# Mutating a nanobody against a HIT domain protein

The target was a HIT (histidine triad) domain-containing protein, and the starting nanobody sat on its N-terminal helix and the loop that follows. All structures and outcomes here were computed, not measured at the bench.

Target: MDNCIFCKIIKGEIPASKIYEDDDCLAFLDIQPVNAGHVLIIPKIHEQYIYKIDDKITSKMFMVTNKINKAIRQSKIKCEGINYFLADGEAAFQEVSHAHIHCFPRYKDDGFKLQFSGRYYNHKPNREGLERVAKEIRENL

Starting nanobody: QVQLQESGGGLVQPGGSLRLSCAASGSISKLLAMGWYRQPPGKQREWVATITRPGLITYADSVKGRFAISRDNAKNTVYLQMNDLKPEDTAVYYCNALDSKGESWGQGTQVTVSS

The predicted pose of the binder on its target:
């Protein structure tokens, strides 16, 4: 909890190349970037799952991410597009159990790829199936 | 879970020096960070020094300039060289290792600075 690598960075026990900081959020460079300019945006509270964090904080994290997006595009960093990525849980490949948004520059042929299963390519739900899933989500909002 | 064993503690006079060692049961080259913490008598454990996987080092203000952390990846060992020791450095010193799953702690070694 308070002993994760991001908590230690927040406390100053582990050094980081900081980009933005306020009472709720910290943004710093990933030390194993997809491309130069790969930033991590984290809440200062220790919480693994984004959905459990107060909306005020998660809204600020996203606003900060957008500010960093703009800053990257206005810089000399090579950038033809930007990915945001957030792994929320182990099954989504969350490696550090502290919520974090990745924001990283992309360019043609930079070697980063999404992989999809054969099921993805062969599975096309009909309209009735889509509505059933949509209703299930709506009912739990 | 890596197992950690500290050594090198003892009784030393003010102004003296000690070198602590922390031997790990496995490879330390892939750990995210290793470090030292200490627990003074009757106080909470406090951070002393960290060395990260790429070799970046940070120190608590109270020890900066007097203590030096280092590591030997071939020996899976982290060291804390403590110079100009003061009575307030008296504590149990703990080695700490951090990986993607969390922290590991050693059993601690006593350092006593007394005339």
């Amino acid at each position: 909890m308070d002993n994760c690598i991001f908590c230690k960075i927040i406390k100053g026990e582990i050094p980081a190349s900081k980009i933005y900081e306020d009472d709720d959020c910290l943004a710093f460079l990933d030390i194993q970037p997809v491309n130069a300019g790969h930033v991590l945006i984290i809440p200062k509270i220790h919480e693994q799952y984004i959905y459990k964090i107060d909306d005020k904080i998660t809204s600020k994290m996203f606003m900060v991410t957008n500010k960093i997006n703009k800053a990257i595009r206005q810089s000399k960093i090579k950038c033809e597009g930007i990915n945001y990525f957030l792994a929320d849980g182990e099954a989504a490949f969350q490696e550090v159990s502290h919520a974090h948004i990745h924001c990283f520059p992309r360019y043609k042929d930079d070697g980063f790829k999404l992989q999809f299963s054969g099921r993805y390519y062969n599975h096309k739900p009909n309209r009735e199936g889509l509505e059933r899933v949509a209703k299930e989500i709506r009912e739990n909002l | 879970q890596v197992q950690l064993q500290e050594s090198g503690g003892g009784l030393v006079q003010p102004g003296g020096s000690l070198r602590l060692s922390c031997a790990a049961s496995g490879s330390i080259s892939k750990l995210l960070a290793m470090g030292w913490y200490r627990q003074p008598p009757g106080k909470q454990r406090e951070w002393v020094a960290t060395i990260t996987r790429p070799g970046l080092i940070t120190y608590a203000d109270s020890v900066k300039g007097r203590f030096a952390i280092s590591r030997d990846n071939a020996k899976n060992t982290v060291y804390l060289q403590m110079n100009d020791l003061k009575p307030e450095d008296t504590a149990v010193y703990y080695c700490n290792a951090l990986d993607s799953k969390g922290e590991s702690w050693g059993q601690g070694t006593q350092v006593t600075v007394s005339s």

Numbering runs sequentially along each chain, with no antibody scheme. Mutations are always in the binder, and each step was built on, and compared with, the best design so far.

At the start, the binder's CDR1 touched target I5, CDR2 lay along target E13 and P15, and CDR3 met target N3, I5 and K8. Framework Y37 hydrogen-bonded to target K8 and E13, and framework W47 rested against the same E13.

## CDR contacts around the target's N-terminal helix

Step 1 was L32S/A33R/T50I. In CDR1, L32 had touched target I5 and A33 had grazed target I14, while CDR2's T50 hydrogen-bonded to the target's E13 backbone. Predicted affinity decreased sharply, and no reliable pose emerged. Arginine may have been too large for alanine's place, though the other mutations also removed potentially useful groups.

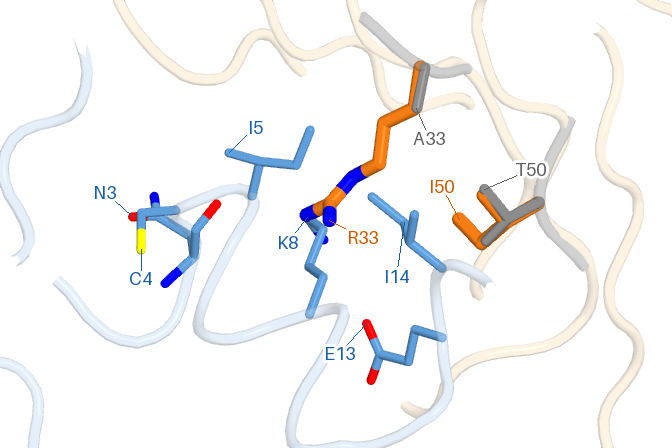
T50I and A33R overlaid on the earlier pose near target I5, E13 and I14, with old side chains gray, new ones orange and target residues blue. Here and below, any dashes link polar atoms that lie close in one sampled model; the text goes by what most predictions agree on, which may be fewer bonds.

Step 2 made P54N/L98D/S100R. CDR2's P54 had no stable contact; in CDR3, L98 lay against target I5 and K8, and S100 brushed target E95. Predicted affinity increased greatly, making this the best design so far. N54 reached target I31, and D98 formed a salt bridge with target K8. R100 paired with target D30 and E95, hydrogen-bonded to Q32 and touched V96. Matching the target's charges probably helped, although no mutation was tested alone.

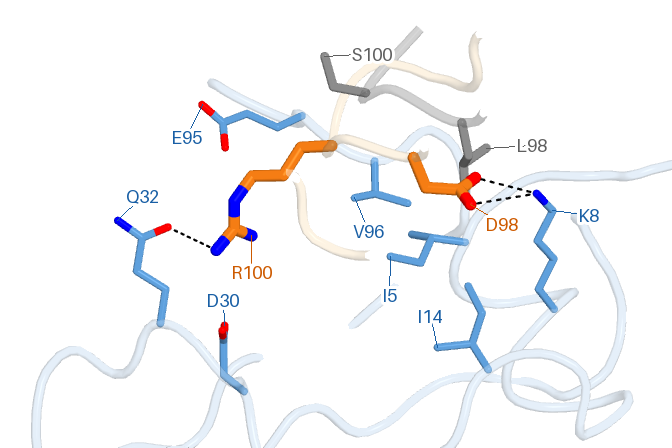
L98D and S100R with target K8, D30, Q32 and E95.

Step 3 tried L32V/T52R/E103S. L32 now touched target I5 and I31, and CDR2's T52 met target P15. CDR3's E103 hydrogen-bonded to target N3 and formed a salt bridge with K8. The result was a large decrease in predicted affinity, with no dependable pose. Losing an acid beside the target's lysine was one plausible cost.

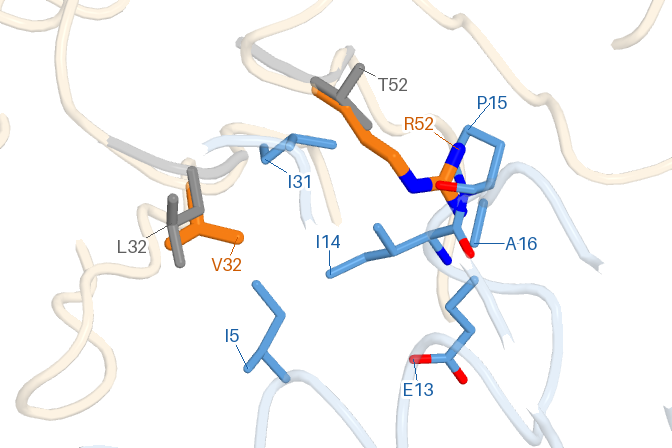
T52R and L32V on the earlier pose, near target I5, P15 and I31.

In step 4, L32G/A33N/L56I changed residues lying against target I5 and I31 (L32), I14 (A33), and P15 and A16 (CDR2's L56). Predicted affinity decreased steeply, and the binder's placement became uncertain. Glycine and asparagine likely suited this nonpolar surface poorly.

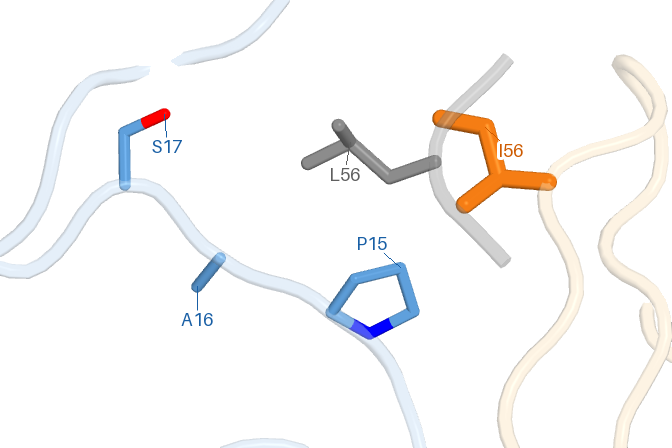
L56I beside target P15, A16 and S17.

Step 5, R53E/N54I/D98Y, replaced R53, which hydrogen-bonded to the target's I31 backbone, N54, which touched that residue, and D98, the partner of target K8. Predicted affinity decreased. E53 only skimmed target I31, while I54 kept its contact. Y98 covered target I5, K8 and I14 and hydrogen-bonded to K8, but binder N96 and E103 lost their hydrogen bonds to target K8 and N3. Extra surface contact apparently did not repay the lost polar interactions.

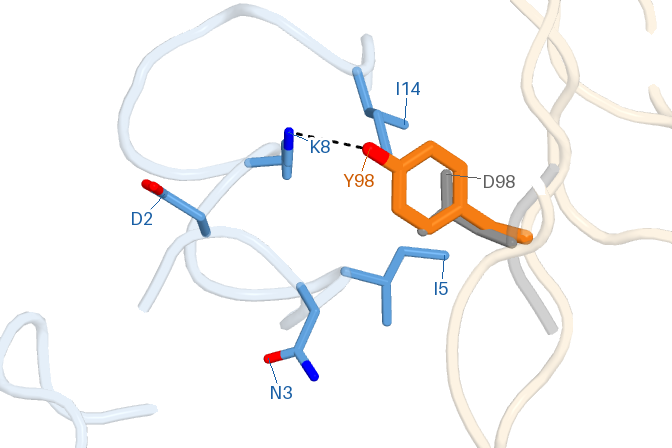
D98Y among target N3, I5, K8 and I14.

## CDR1 and its neighbours near target I5 and I31

Step 6 introduced L32E/N54Q/I57V. L32 had spanned target I5 and I31, N54 met I31, and CDR2's I57 grazed target P15. A large decrease in predicted affinity followed. E32 kept only target I5, Q54 hardly reached I31, and V57 had no lasting contact. Framework W47 also lost a hydrogen bond to the target's E13 backbone. A carboxylate against isoleucine was probably unfavorable.

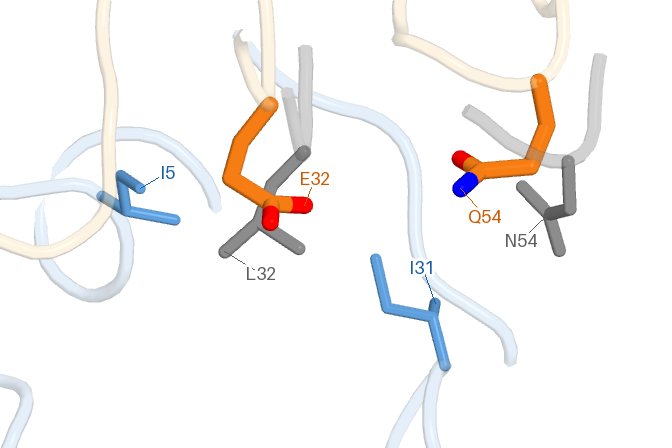
L32E and N54Q with target I5 and I31.

Step 7 was A33L/R100F/E103Q. A33 had touched target I14, R100 paired with target D30 and E95, and E103 with target K8. Predicted affinity decreased markedly, leaving no trustworthy pose. Neither phenylalanine nor glutamine can form a salt bridge, which may explain it.

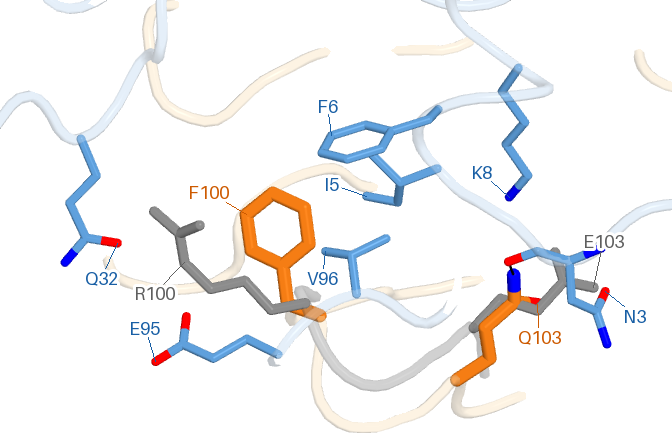
R100F and E103Q near target N3, K8, Q32 and E95.

Step 8 combined L32F/T50F/R100D. L32 had met target I5 and I31, T50 the target's E13 backbone, I14 and P15, and R100 the acidic patch. Predicted affinity decreased heavily, and the complex could not be modelled reliably. Aspartate would be expected to repel target D30 and E95, and the rings may have added crowding.

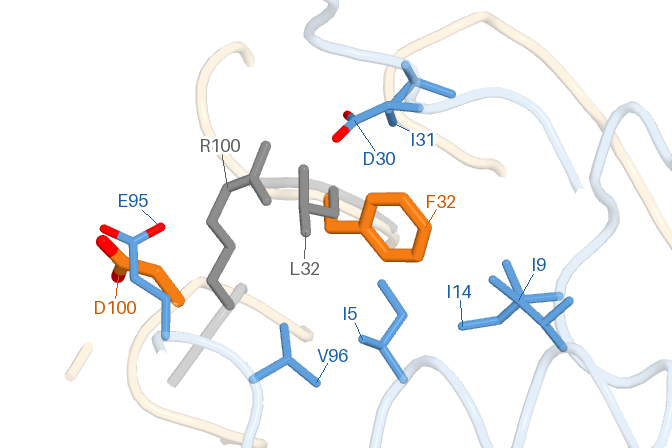
R100D and L32F on the earlier pose, near target I5, D30, I31 and E95.

For step 9, L32K/T52L/L56F altered L32, against target I5 and I31, and T52 and L56, both against target P15. The decrease in predicted affinity was large, with no settled pose. Lysine may have been a poor partner for the isoleucines.

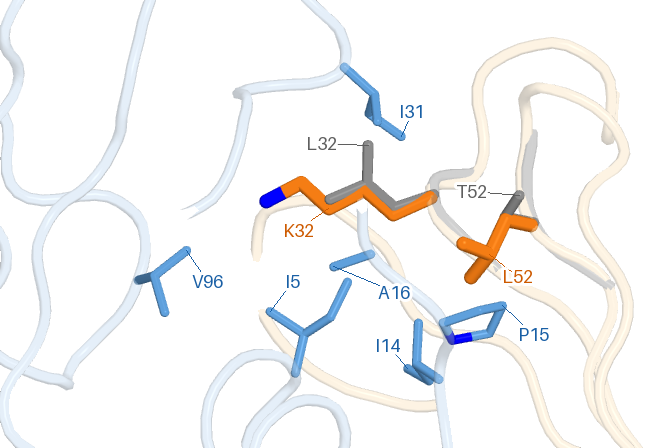
L32K and T52L on the earlier pose, near target I5, P15 and I31.

## Contacts with target K8 and the P15 loop

Step 10 made L56P/I57V/N96R. L56 had covered target P15 and A16, I57 brushed P15, and CDR3's N96 hydrogen-bonded to target K8. Predicted affinity decreased sharply, and no credible pose remained. Arginine would bring like charge toward the lysine, while proline might distort CDR2.

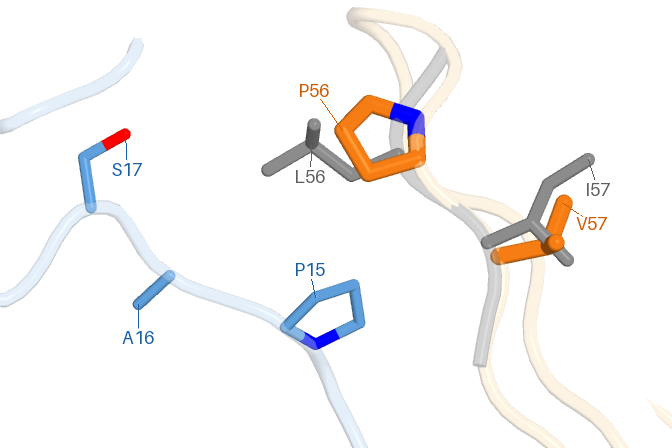
L56P and I57V beside target P15, A16 and S17.

Step 11, L32S/L56Y/D98E, changed the contacts with target I5 and I31 (L32), P15 and A16 (L56), and K8 (D98). Again predicted affinity decreased greatly, without a clear pose. Glutamate kept the charge at 98, so its extra length or the loss of the leucines may have been responsible.

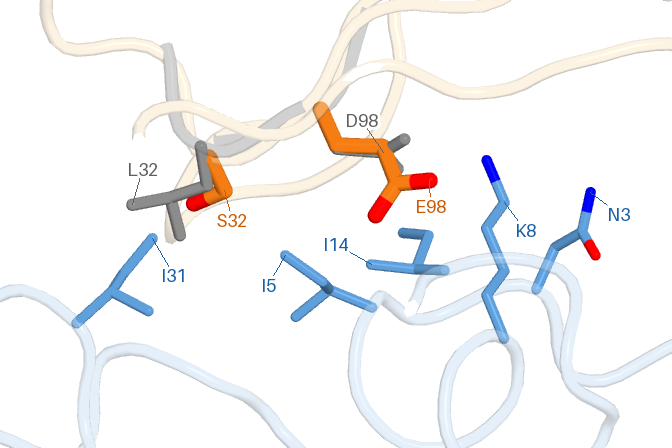
D98E and L32S on the earlier pose, near target I5, K8 and I31.

Step 12 used A33F/L56F/D98W, where the old residues had met target I14, P15 and A16, and K8, respectively. This brought a steep decrease in predicted affinity and an unresolved pose. The aromatics probably needed too much room, and tryptophan gave up the salt bridge.

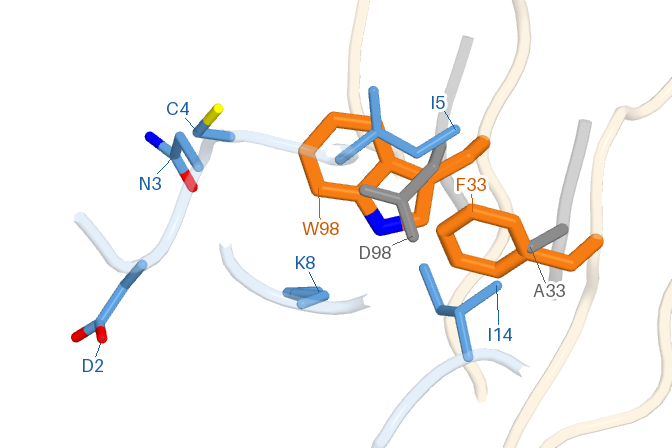
D98W and A33F near target I5, K8 and I14.

## CDR2 and the charged residues of CDR3

Step 13 was T50K/R53H/R100K. T50 and R53 had hydrogen-bonded to the target backbone at E13 and I31, and R100 engaged target D30, Q32 and E95. Predicted affinity decreased substantially, with no convincing placement. Lysine lacks arginine's broad hydrogen-bonding group, though K50 beside nonpolar target I14 was also suspect.

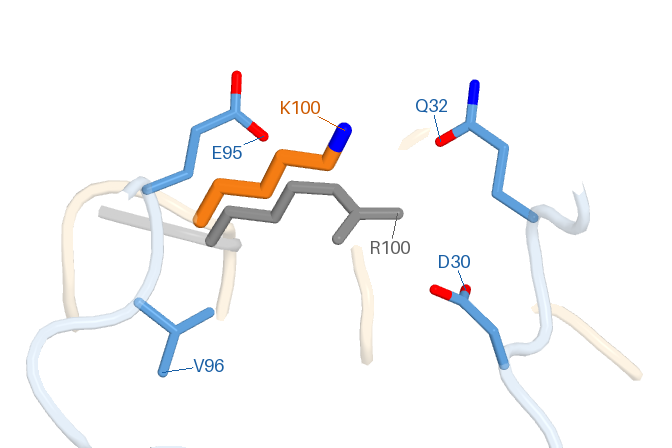
R100K on the earlier pose, with target D30, Q32, E95 and V96.

Step 14, R53P/D98M/E103I, replaced R53, bonded to the target's I31 backbone, and both acids paired with target K8. Predicted affinity decreased. P53 only grazed target I31, M98 touched target I5, K8 and I14, and I103 met target N3 and K8. Binder N96 and R100 lost hydrogen bonds to target K8 and Q32. As in step 5, nonpolar contact seemed a poor substitute for charge pairing.

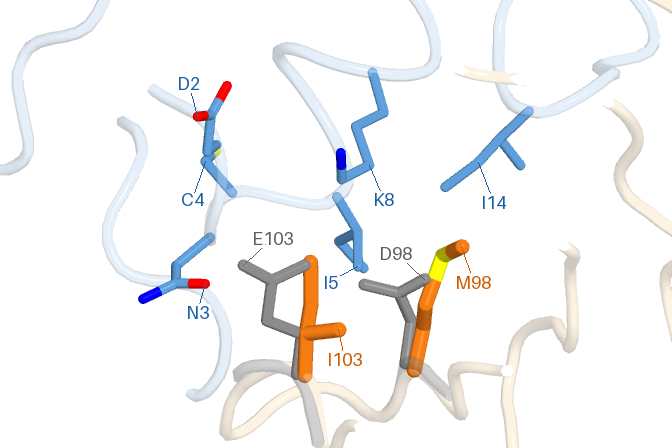
D98M and E103I around target N3, I5, K8 and I14.

Step 15 kept to CDR2 with T52F/R53Y/T58I. Both threonines had touched target P15, and R53 bonded to the target's I31 backbone. Predicted affinity showed a large decrease, and the pose was indeterminate. Losing R53 may have mattered, but the contacts did not settle the cause.

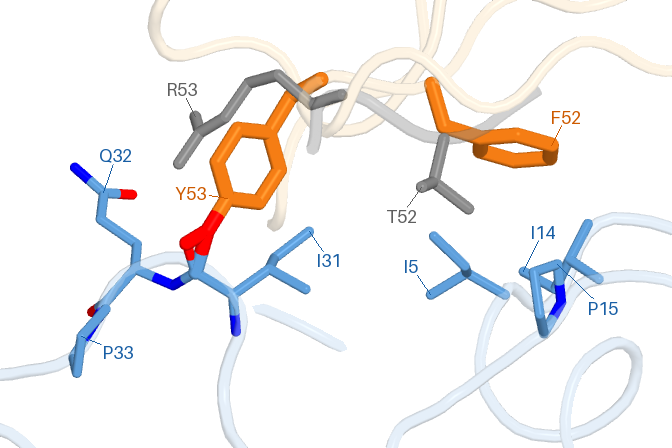
R53Y and T52F near target P15, I31 and Q32.

Step 16 tried T52Y/R53P/D98S, whose original residues had met target P15, the I31 backbone and K8, respectively. Predicted affinity decreased strongly, and no pose could be trusted. Like steps 5 and 14, it removed R53 and D98 together, so their contributions could not be separated.

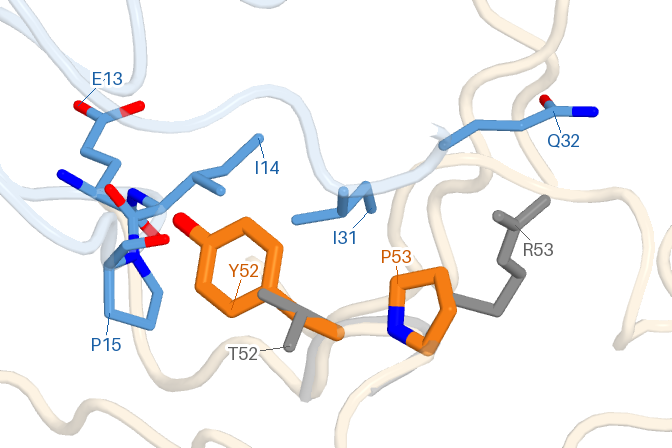
T52Y and R53P on the earlier pose, near target P15, I31 and Q32.

Step 17 made T50L/T52Y/T58E. All three threonines had touched target P15, and T50 also met target I14 and the E13 backbone. Predicted affinity increased, and this became the best design so far. The pose shifted: L50 lay against target I14, Y52 against I5 and I31, and E58 against P15. Binder W47 gained target I14 and P15, and R53 formed a salt bridge with target E95. Binder L32, A33 and Y37 lost their links to target I31, I14 and E13, respectively.

The larger side chains plausibly covered the nonpolar patch better. Since T52Y also appeared in step 16, its effect seemed to depend on the accompanying residues.

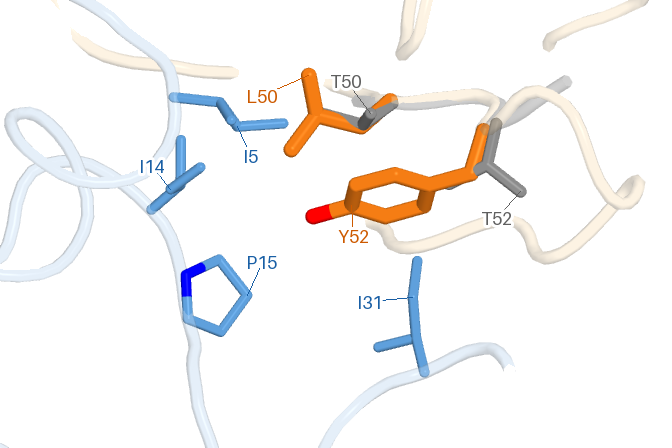
T52Y and T50L with target I5, I14, P15 and I31, the earlier binder overlaid on this variant's pose.

Step 18 was L32N/N54H/R100F. In the shifted pose, L32 only brushed target I5, E95 and V96, while N54 hydrogen-bonded to the target's I31 backbone and touched Q32. R100 paired with target E90 and hydrogen-bonded to S97 and the Q94 backbone. Predicted affinity decreased sharply, with no reliable pose. Phenylalanine could not reproduce arginine's side-chain bonds, a likely contributor.

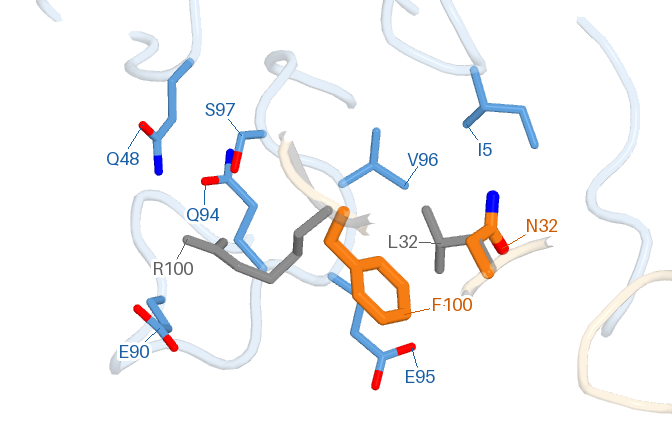
R100F and L32N on the earlier pose, near target I5, E90, Q94 and S97.

## The whole interface

The best design overall came from step 17 and carried T50L/T52Y/P54N/T58E/L98D/S100R. Its interface was confidently modelled, and its predicted affinity was far above that of the start.

Final nanobody: QVQLQESGGGLVQPGGSLRLSCAASGSISKLLAMGWYRQPPGKQREWVALIYRNGLIEYADSVKGRFAISRDNAKNTVYLQMNDLKPEDTAVYYCNADDRKGESWGQGTQVTVSS

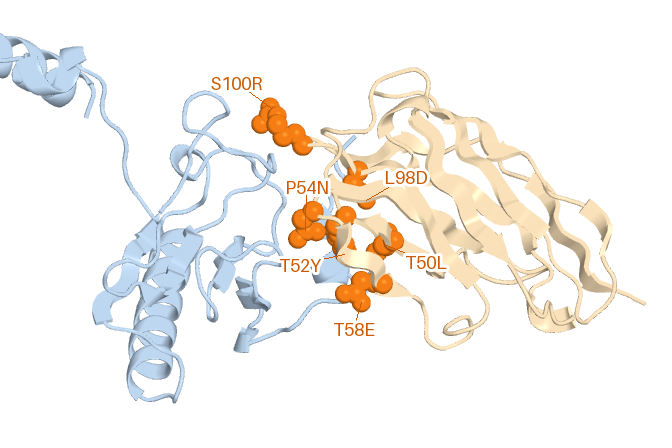
The final complex, target pale blue and binder pale orange, with side chains that differ from the start as orange spheres.

The predictions favored polar and acidic partners for target K8: hydrogen bonds from binder Y37 and N96, and salt bridges from D98 and E103. Toward the target's acidic loop, they favored arginines, with binder R100 on E90 and R53 on E95, plus binder N54 on the nearby I31 backbone. The target's nonpolar I5, I14, P15 and I31 suited hydrophobic or aromatic side chains, supplied by binder W47, L50, Y52 and L56.

The predictions argued against trading those charges for nonpolar bulk, putting positive charge beside target K8, or enlarging binder A33. Every variant replacing binder L32 or L56 also had much lower predicted affinity. Because mutations always came in groups, these preferences are inferences about combinations, not proven effects of single residues.